How does a small protein hold on to a surface that is partly greasy and partly charged? The target, a type 11 methyltransferase from Alphaproteobacteria (possibly a single domain of it), offers alanines and leucines on helices and strands, with acidic and basic side chains nearby. A binder has to cover the nonpolar parts while leaving the polar groups a partner or access to water.

The target sequence is: MGDYLTLEPSAGTGQLARALIAAGHSPQELTMIERHHALAAALRKIGPTIHRCFLDYAEDVKGRAVFPRIVMNPPFRDVRKHIEAAHSLLDRGGHMEPATLVALVPVTFEHPEAEHLETLPPDTFSTARVHTKIIRIRR

The starting design, a 69-residue minibinder, is: RLRRLLSRRARRRYRLMMAIEMSDGKTLFIFAPAADGSMTPADARRFSAENGGAEVVWFDAENRAHRAR

This is the structural model for those sequences.
């Protein structure tokens, strides 16, 4: 325990959140954002959940709320908007180590501050056959 | 025989879905279920050893999270 406050935008079914908890992260130090009512209701059983569109949430808290860690699997239709919104909330919040944003994105996605961490094999169940990678943005 | 089966499973089953740097400097690797089964604890320990002692969490076919100890 004693890890960083962590934001999961567009948390969906909560797989990333549940993995963090299984690895020892405190549920009370997670904030999950989910726009769909039924999904948000299920996520509240896992940890703190905000039932909102993430892009709207980020605009409302810009300049007031910050997160030293952000972990996201954003909707690929609007991946750039979601990455930029998350990046605007990224801040050490008093910690000495850099704040980190880690995201799953299409391999074609480019951002000047993104570091490539890993290219993933194609998902055989995807009808679009999207090739994805993991990126990190530090601040 | 077991050696052969484990080798084939390991090569086909590692469906990485995310890698997260934890505050202690270690990386957490998260694996999704594979269509032909999930990672075993032995697979997870081998992956951890091959990747600098990384933490591993994997999901089984019933979408339950497991952690190697």
């Amino acid at each position: 325990m004693g890890d960083y406050l962590t934001l999961e935008p567009s948390a969906g079914t909560g797989q990333l959140a549940r993995a963090l908890i299984a690895a020892g992260h405190s549920p009370q130090e997670l904030t999950m954002i989910e726009r769909h009512h039924a999904l948000a209701a299920a996520l509240r059983k896992i940890g703190p959940t905000i039932h909102r569109c993430f892009l709207d949430y980020a605009e409302d808290v810009k300049g007031r709320a910050v997160f030293p860690r952000i972990v996201m699997n954003p909707p690929f239709r609007d991946v750039r908007k979601h990455i930029e919104a998350a990046h605007s909330l990224l801040d050490r919040g008093g910690h000495m180590e850099p704040a980190t944003l880690v995201a799953l994105v299409p391999v074609t996605f480019e951002h000047p501050e993104a570091e490539h961490l890993e290219t993933l094999p194609p998902d055989t169940f995807s009808t679009a056959r999207v090739h994805t990678k993991i990126i990190r943005i530090r601040r | 025989r077991l050696r052969r089966l484990l080798s084939r499973r390991a090569r086909r089953r590692y469906r990485l879905m995310m890698a997260i740097e934890m505050s202690d400097g270690k990386t957490l690797f998260i694996f999704a279920p594979a269509a032909d089964g999930s990672m075993t604890p032995a697979d997870a320990r081998r992956f951890s050893a091959e990747n600098g002692g990384a933490e591993v969490v994997w999901f089984d076919a019933e979408n339950r999270a497991h952690r190697a100890r």

All structures and binding effects described here are computed predictions, and none has been measured. Each mutant is made from and compared with the reference, the best design up to that point.

Problem: What is the effect of lysine in place of Glu21, on the binder's first strand?

Solution: The mutant comes out behind in the prediction. Glu21 lies against the target's Arg136 and forms a salt bridge with it, whereas the lysine mutant cannot be placed reliably. Setting one positive charge opposite another is the likely cause.

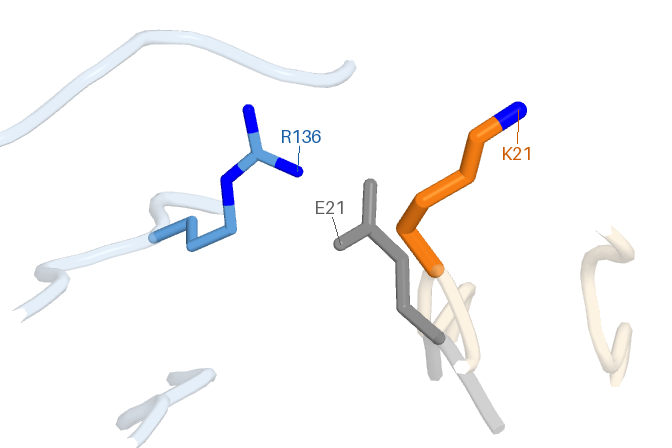
Lysine in place of Glu21, overlaid on the earlier pose near target Arg136, with the old side chain gray, the new one orange and target residues blue, as in all close-ups. Throughout, dashed lines are the polar contacts of just the one model drawn; the text counts only contacts that most of the models share.

Problem: How does the binder fare with glycine in place of Leu28, on its second strand?

Solution: This is a predicted loss. Leu28 rests on the target's helical Leu20 and Ala23, and without it the binding arrangement is uncertain. Glycine has no side chain to cover that nonpolar patch and may also loosen the strand.

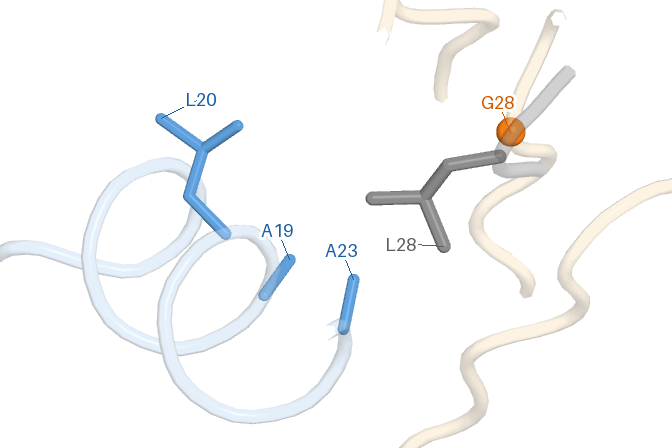
Glycine in place of Leu28, with target Ala19, Leu20 and Ala23.

Problem: What follows from glutamine in place of Phe59, on the binder's third strand?

Solution: The design ranks worse. The phenylalanine ring covers the target's Gln15, Arg18 and Ala19, and no dependable complex emerges with glutamine. A flexible amide probably cannot replace that broad, flat surface.

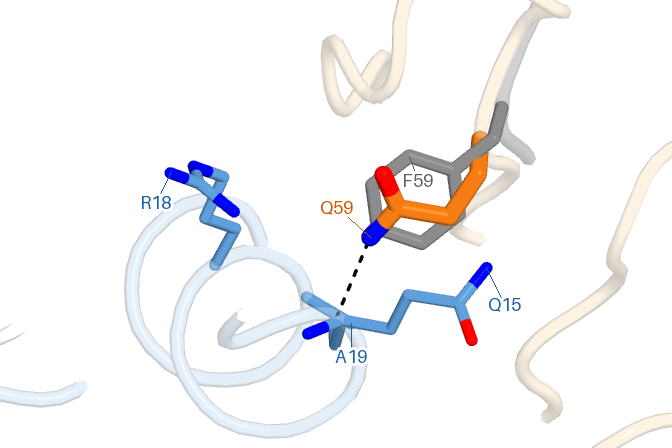
Glutamine in place of Phe59, with target Gln15, Arg18 and Ala19.

Problem: On the same strand, what about tyrosine in place of Val57?

Solution: The predicted loss is large. Val57 nestles against the target's Ala19, Ala22 and Ala23, while the mutant's position is left in doubt. Alanines let a helix come very close, so there may be no room for a ring.

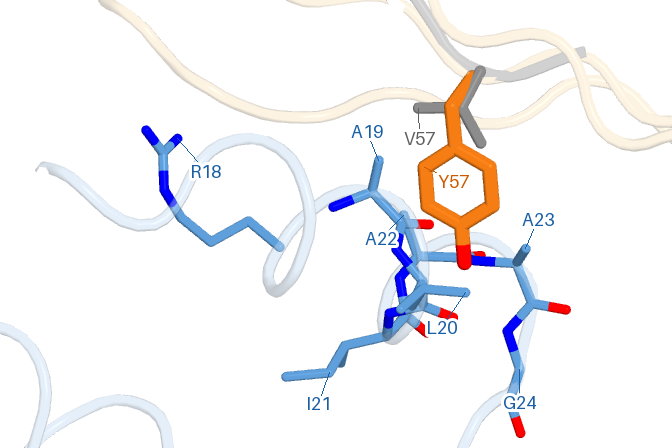
Tyrosine in place of Val57, overlaid on the earlier pose beside target residues Arg18 through Gly24.

Problem: What does tyrosine in place of Phe59 do to the binder?

Solution: It comes out ahead in the prediction and becomes the reference. The ring still lies on the target's Gln15 and Arg18, and the residue now hydrogen-bonds to the backbone of Gln15 and Ala19. Elsewhere, binder Leu28 reaches target Ala19, Ile30 reaches target Leu16, and Asn63 gains a hydrogen bond to target Arg18, though binder Met18 loses target Val71. Given the glutamine result, a polar group seems useful here when a ring carries it.

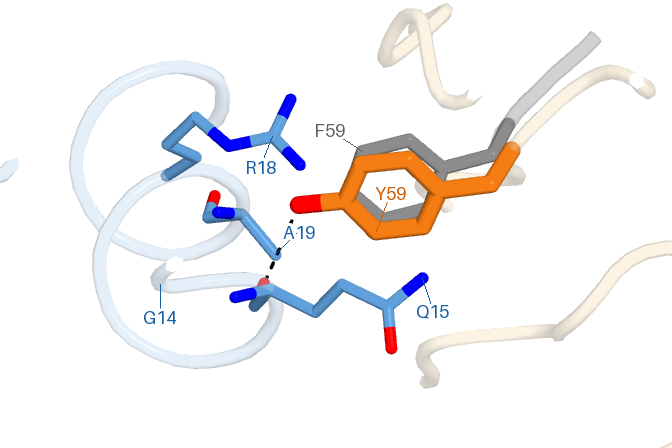
Tyrosine in place of Phe59, with target Gly14, Gln15, Arg18 and Ala19.

Problem: What happens with methionine in place of Ser23, in a binder loop, plus glutamate in place of Ala65 and methionine in place of Arg67, both on the fourth strand?

Solution: The mutant ranks far worse. In the reference, Ser23 hydrogen-bonds to target Asp3 and touches Tyr4, Ala65 grazes target Arg18, and Arg67 bonds to the backbone of target Ala22 while leaning on Ala23. The mutant has no trustworthy placement. Methionine cannot supply those side-chain hydrogen bonds, but no single change can be blamed.

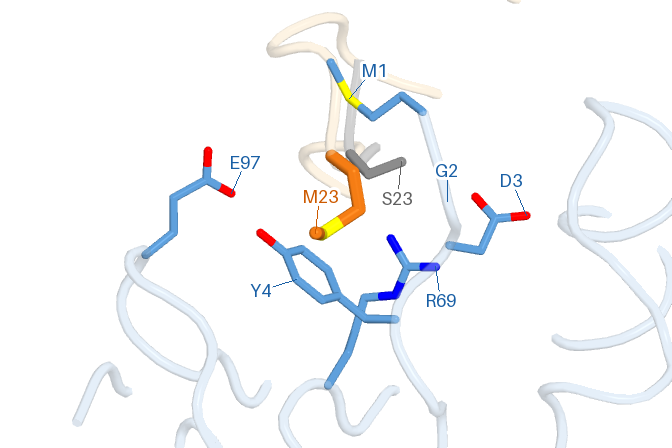
Methionine in place of Ser23, overlaid on the earlier pose near target Met1, Gly2, Asp3 and Tyr4.

Problem: How does the binder respond to alanine in place of Glu21, glutamine in place of Ser23 and phenylalanine in place of Leu28?

Solution: Together they are predicted to be very harmful, and the complex becomes uncertain. Alanine cannot keep the salt bridge to target Arg136, glutamine lengthens the residue beside Asp3 and Tyr4, and phenylalanine adds bulk where leucine meets target Ala19, Leu20 and Ala23. Any of these could contribute.

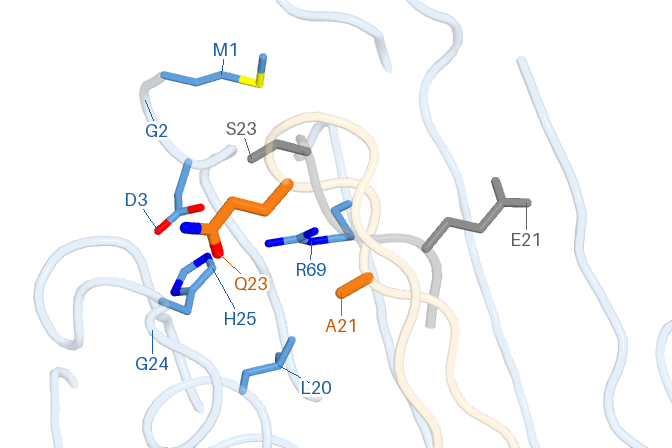
Glutamine in place of Ser23 and alanine in place of Glu21, overlaid on the earlier pose near target Asp3, Leu20 and Arg69.

Problem: What comes of glutamate in place of Leu6, in a loop near the binder's N-terminus?

Solution: It falls far behind in the prediction. Leu6 only brushes the target's Glu118, the new glutamate has no lasting partner, and the binder sits differently on the target. Repulsion between the acids is possible, but so light a contact does not explain the size of the loss.

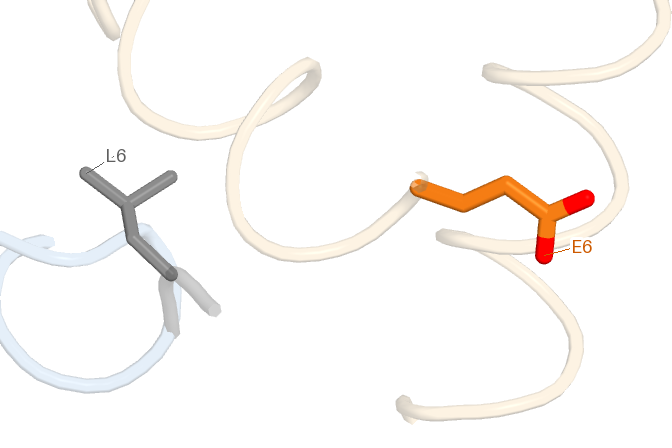
Glutamate in place of Leu6, with the old binder overlaid on the new pose and no target residue near enough to draw.

Problem: What is the result of arginine in place of Ala19 on the binder's first strand, valine in place of Ala32 on its second, and lysine in place of Ala61 in a loop?

Solution: The set is a predicted gain, and all of it passes into the reference. Binder Ala19 hardly reaches the target's Val102 and Ile134, whereas arginine stretches along Leu117, Glu118 and Ile134 and forms a salt bridge with Glu118. Val32 newly grazes target Gln15, position 61 makes no stable contact before or after, and binder Met17 picks up target Leu16. Arginine's long stem and charged tip suit this mixed patch, although its share of the gain is not isolated.

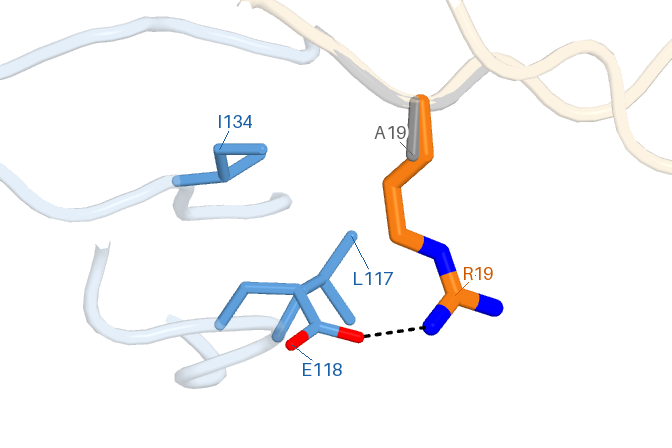
Arginine in place of Ala19, with target Leu117, Glu118 and Ile134.

Problem: How does leucine in place of Ile30, on the binder's second strand, compare?

Solution: It ranks much worse. Both isomers touch the target's Ala19, but binder Asn63 loses its hydrogen bond to target Gln15. These contacts do not account for so large an effect. Isoleucine's branching next to the backbone favors strands and may help hold the sheet in shape.

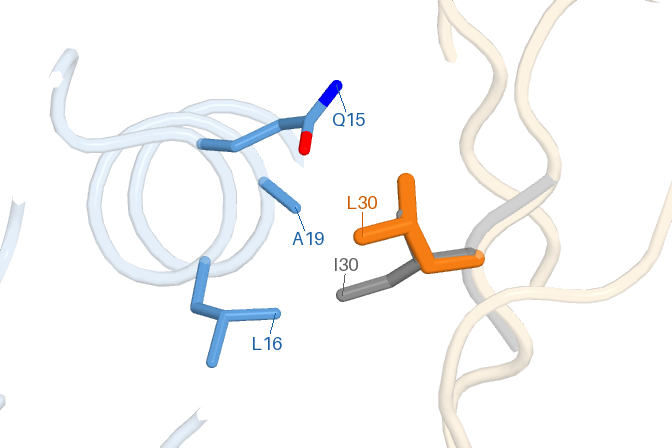
Leucine in place of Ile30, with target Gln15, Leu16 and Ala19.

Problem: What does serine in place of Met17 do on the binder's first strand?

Solution: The change is predicted to be harmful. Methionine presses against the target's Gln15 and Leu16, while serine merely skims Gln15, Leu104 and Leu120. Binder Asn63 also loses its hydrogen bonds to target Gln15 and Arg18, and Arg67 its bond to the backbone of Ala22. A long nonpolar side chain here may help seat the sheet against the helix.

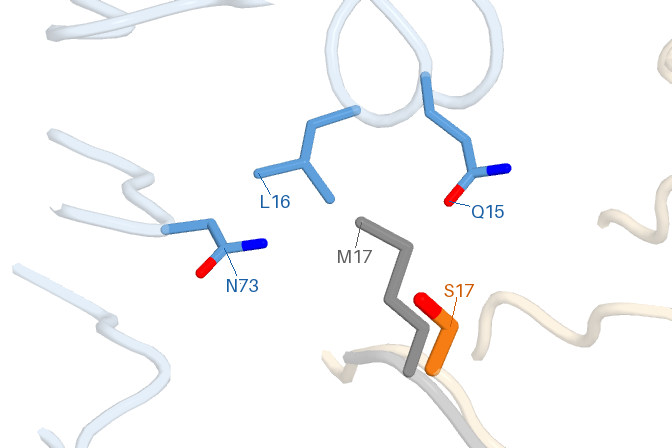
Serine in place of Met17, with target Gln15, Leu16 and Asn73.

Problem: What happens to the binder with phenylalanine in place of Leu2, in the N-terminal loop, proline in place of Arg19 and alanine in place of Tyr59?

Solution: A large predicted loss results, with no reliable model of the complex. Leu2 had rested on target Glu118, Arg19 had paired with that same acid, and Tyr59 had bonded to the target helix. Proline removes the charge and tends to disrupt strands, and alanine removes both ring and hydroxyl, but their effects cannot be separated.

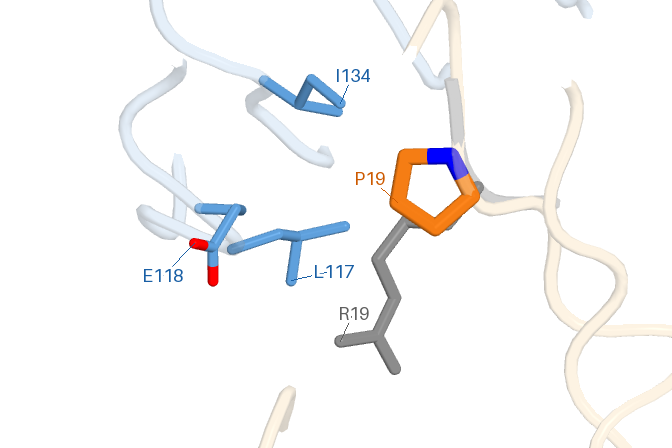
Proline in place of Arg19, with target Leu117, Glu118 and Ile134.

Problem: What is the effect of proline in place of Ala35, in a binder loop?

Solution: It is predicted to be harmless, with no clear gain, so alanine stays. Either residue sits against the target's Phe125. The loop apparently accommodates proline's restricted backbone, and both side chains offer the aromatic ring a small nonpolar surface.

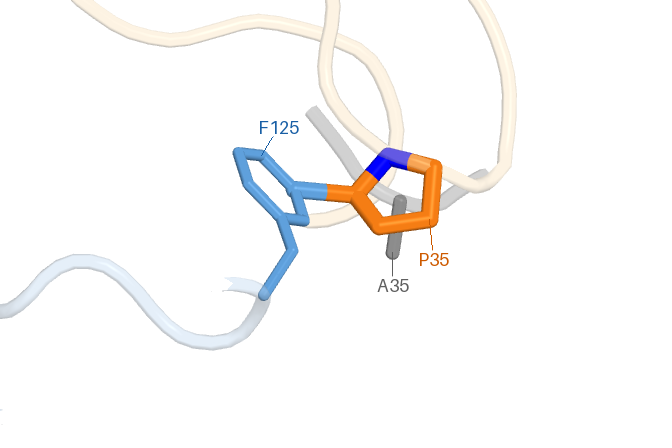
Proline in place of Ala35, with target Phe125.

Problem: And histidine in place of Arg15, on the binder's first strand?

Solution: The ranking is about level, and the reference keeps arginine. Arg15 contacts the target's Asp123 and forms a salt bridge with it, while histidine only just reaches Pro121. That bridge seems dispensable, perhaps because water competes for charges at a target loop.

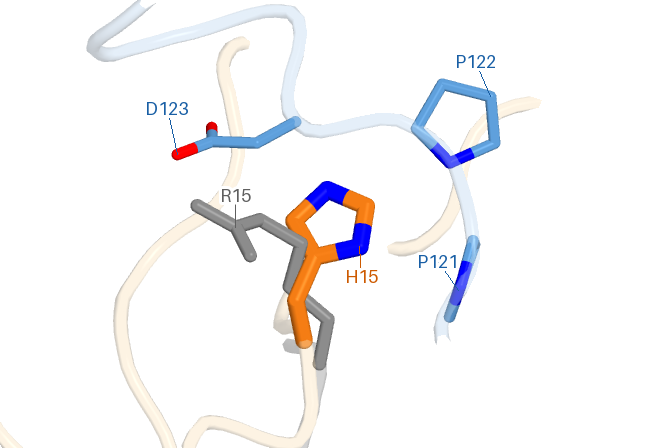
Histidine in place of Arg15, with target Pro121, Pro122 and Asp123.

Problem: How does lysine in place of Glu21 fare in the present reference?

Solution: It comes out far behind in the prediction. The salt bridge to target Arg136 disappears, the lysine makes only a glancing contact with target Arg69, and binder Asn63 loses a hydrogen bond to target Arg18. As before, a positive charge appears ill suited to this basic neighborhood.

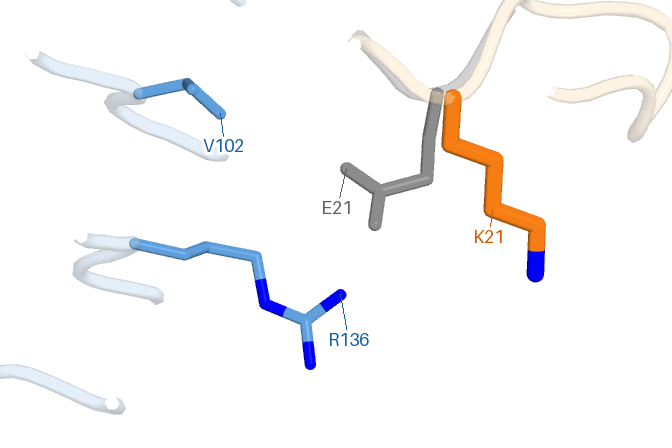
Lysine in place of Glu21, with target Val102 and Arg136.

Problem: What about aspartate in place of Glu21 at that same binder position?

Solution: The prediction is essentially unchanged, and glutamate is retained. The shorter acid still bridges to target Arg136. Binder Leu16 gains contact with target Glu118, while Asn63 loses a hydrogen bond to target Arg18. Taken with the lysine mutants, this suggests that charge matters more than length here.

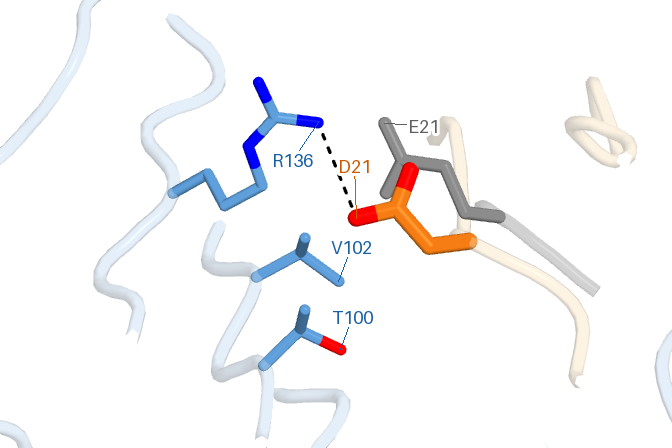
Aspartate in place of Glu21, with target Thr100, Val102 and Arg136.

Problem: What does isoleucine in place of Glu55 do on the binder's third strand?

Solution: It is predicted to be helpful and becomes the reference. Glutamate has no consistent contact with the target, whereas isoleucine settles against Ala23, and binder Arg67 adds a hydrogen bond to that alanine's backbone. A nonpolar, strand-favoring residue plausibly extends the cover over the helix.

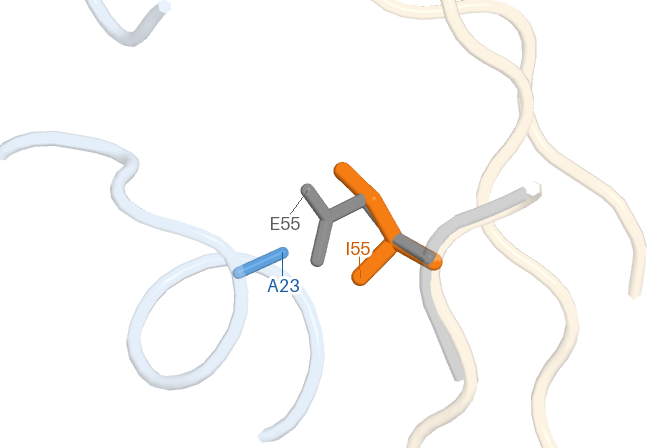
Isoleucine in place of Glu55, with target Ala23.

This mutant is the best design overall. It ranks far better than the start, with a confidently predicted interface, and carries the new binder residues Arg19, Val32, Ile55, Tyr59 and Lys61.

Its sequence is: RLRRLLSRRARRRYRLMMRIEMSDGKTLFIFVPAADGSMTPADARRFSAENGGAIVVWYDKENRAHRAR

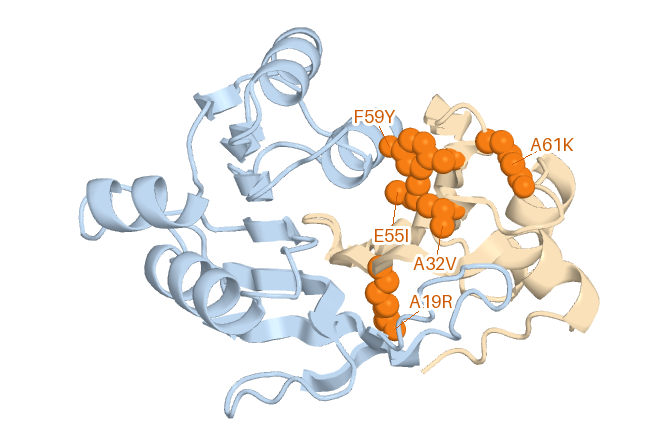
The final complex, with the target pale blue, the binder pale orange and the side chains that differ from the start as orange spheres.

What, then, does this target want from a binder? The predictions favor close nonpolar cover of its helix from Gln15 to Ala23, supplied by binder Met17, Leu28, Ile30, Ile55 and Val57. Tyrosine is preferred at binder position 59, combining a ring with hydrogen bonds to the helix backbone, and Asn63 and Arg67 add further polar contacts. Binder Leu16, Met18 and Ile20 cover nonpolar residues on the target's strands, though they are never varied.

For charge, the predictions favor an acid of either length at binder position 21, facing target Arg136. Arginine at position 19, facing target Glu118, belongs to a favorable set of changes. Binder positions 15 and 35 tolerate the substitutes tried.

The predictions argue against lysine at binder position 21, glutamate at 6, a bulky ring at 57, and loss of the ring at 59 or of nonpolar bulk at 17 and 28. Even leucine in place of Ile30 is strongly disfavored, so shape appears to matter as well as greasiness.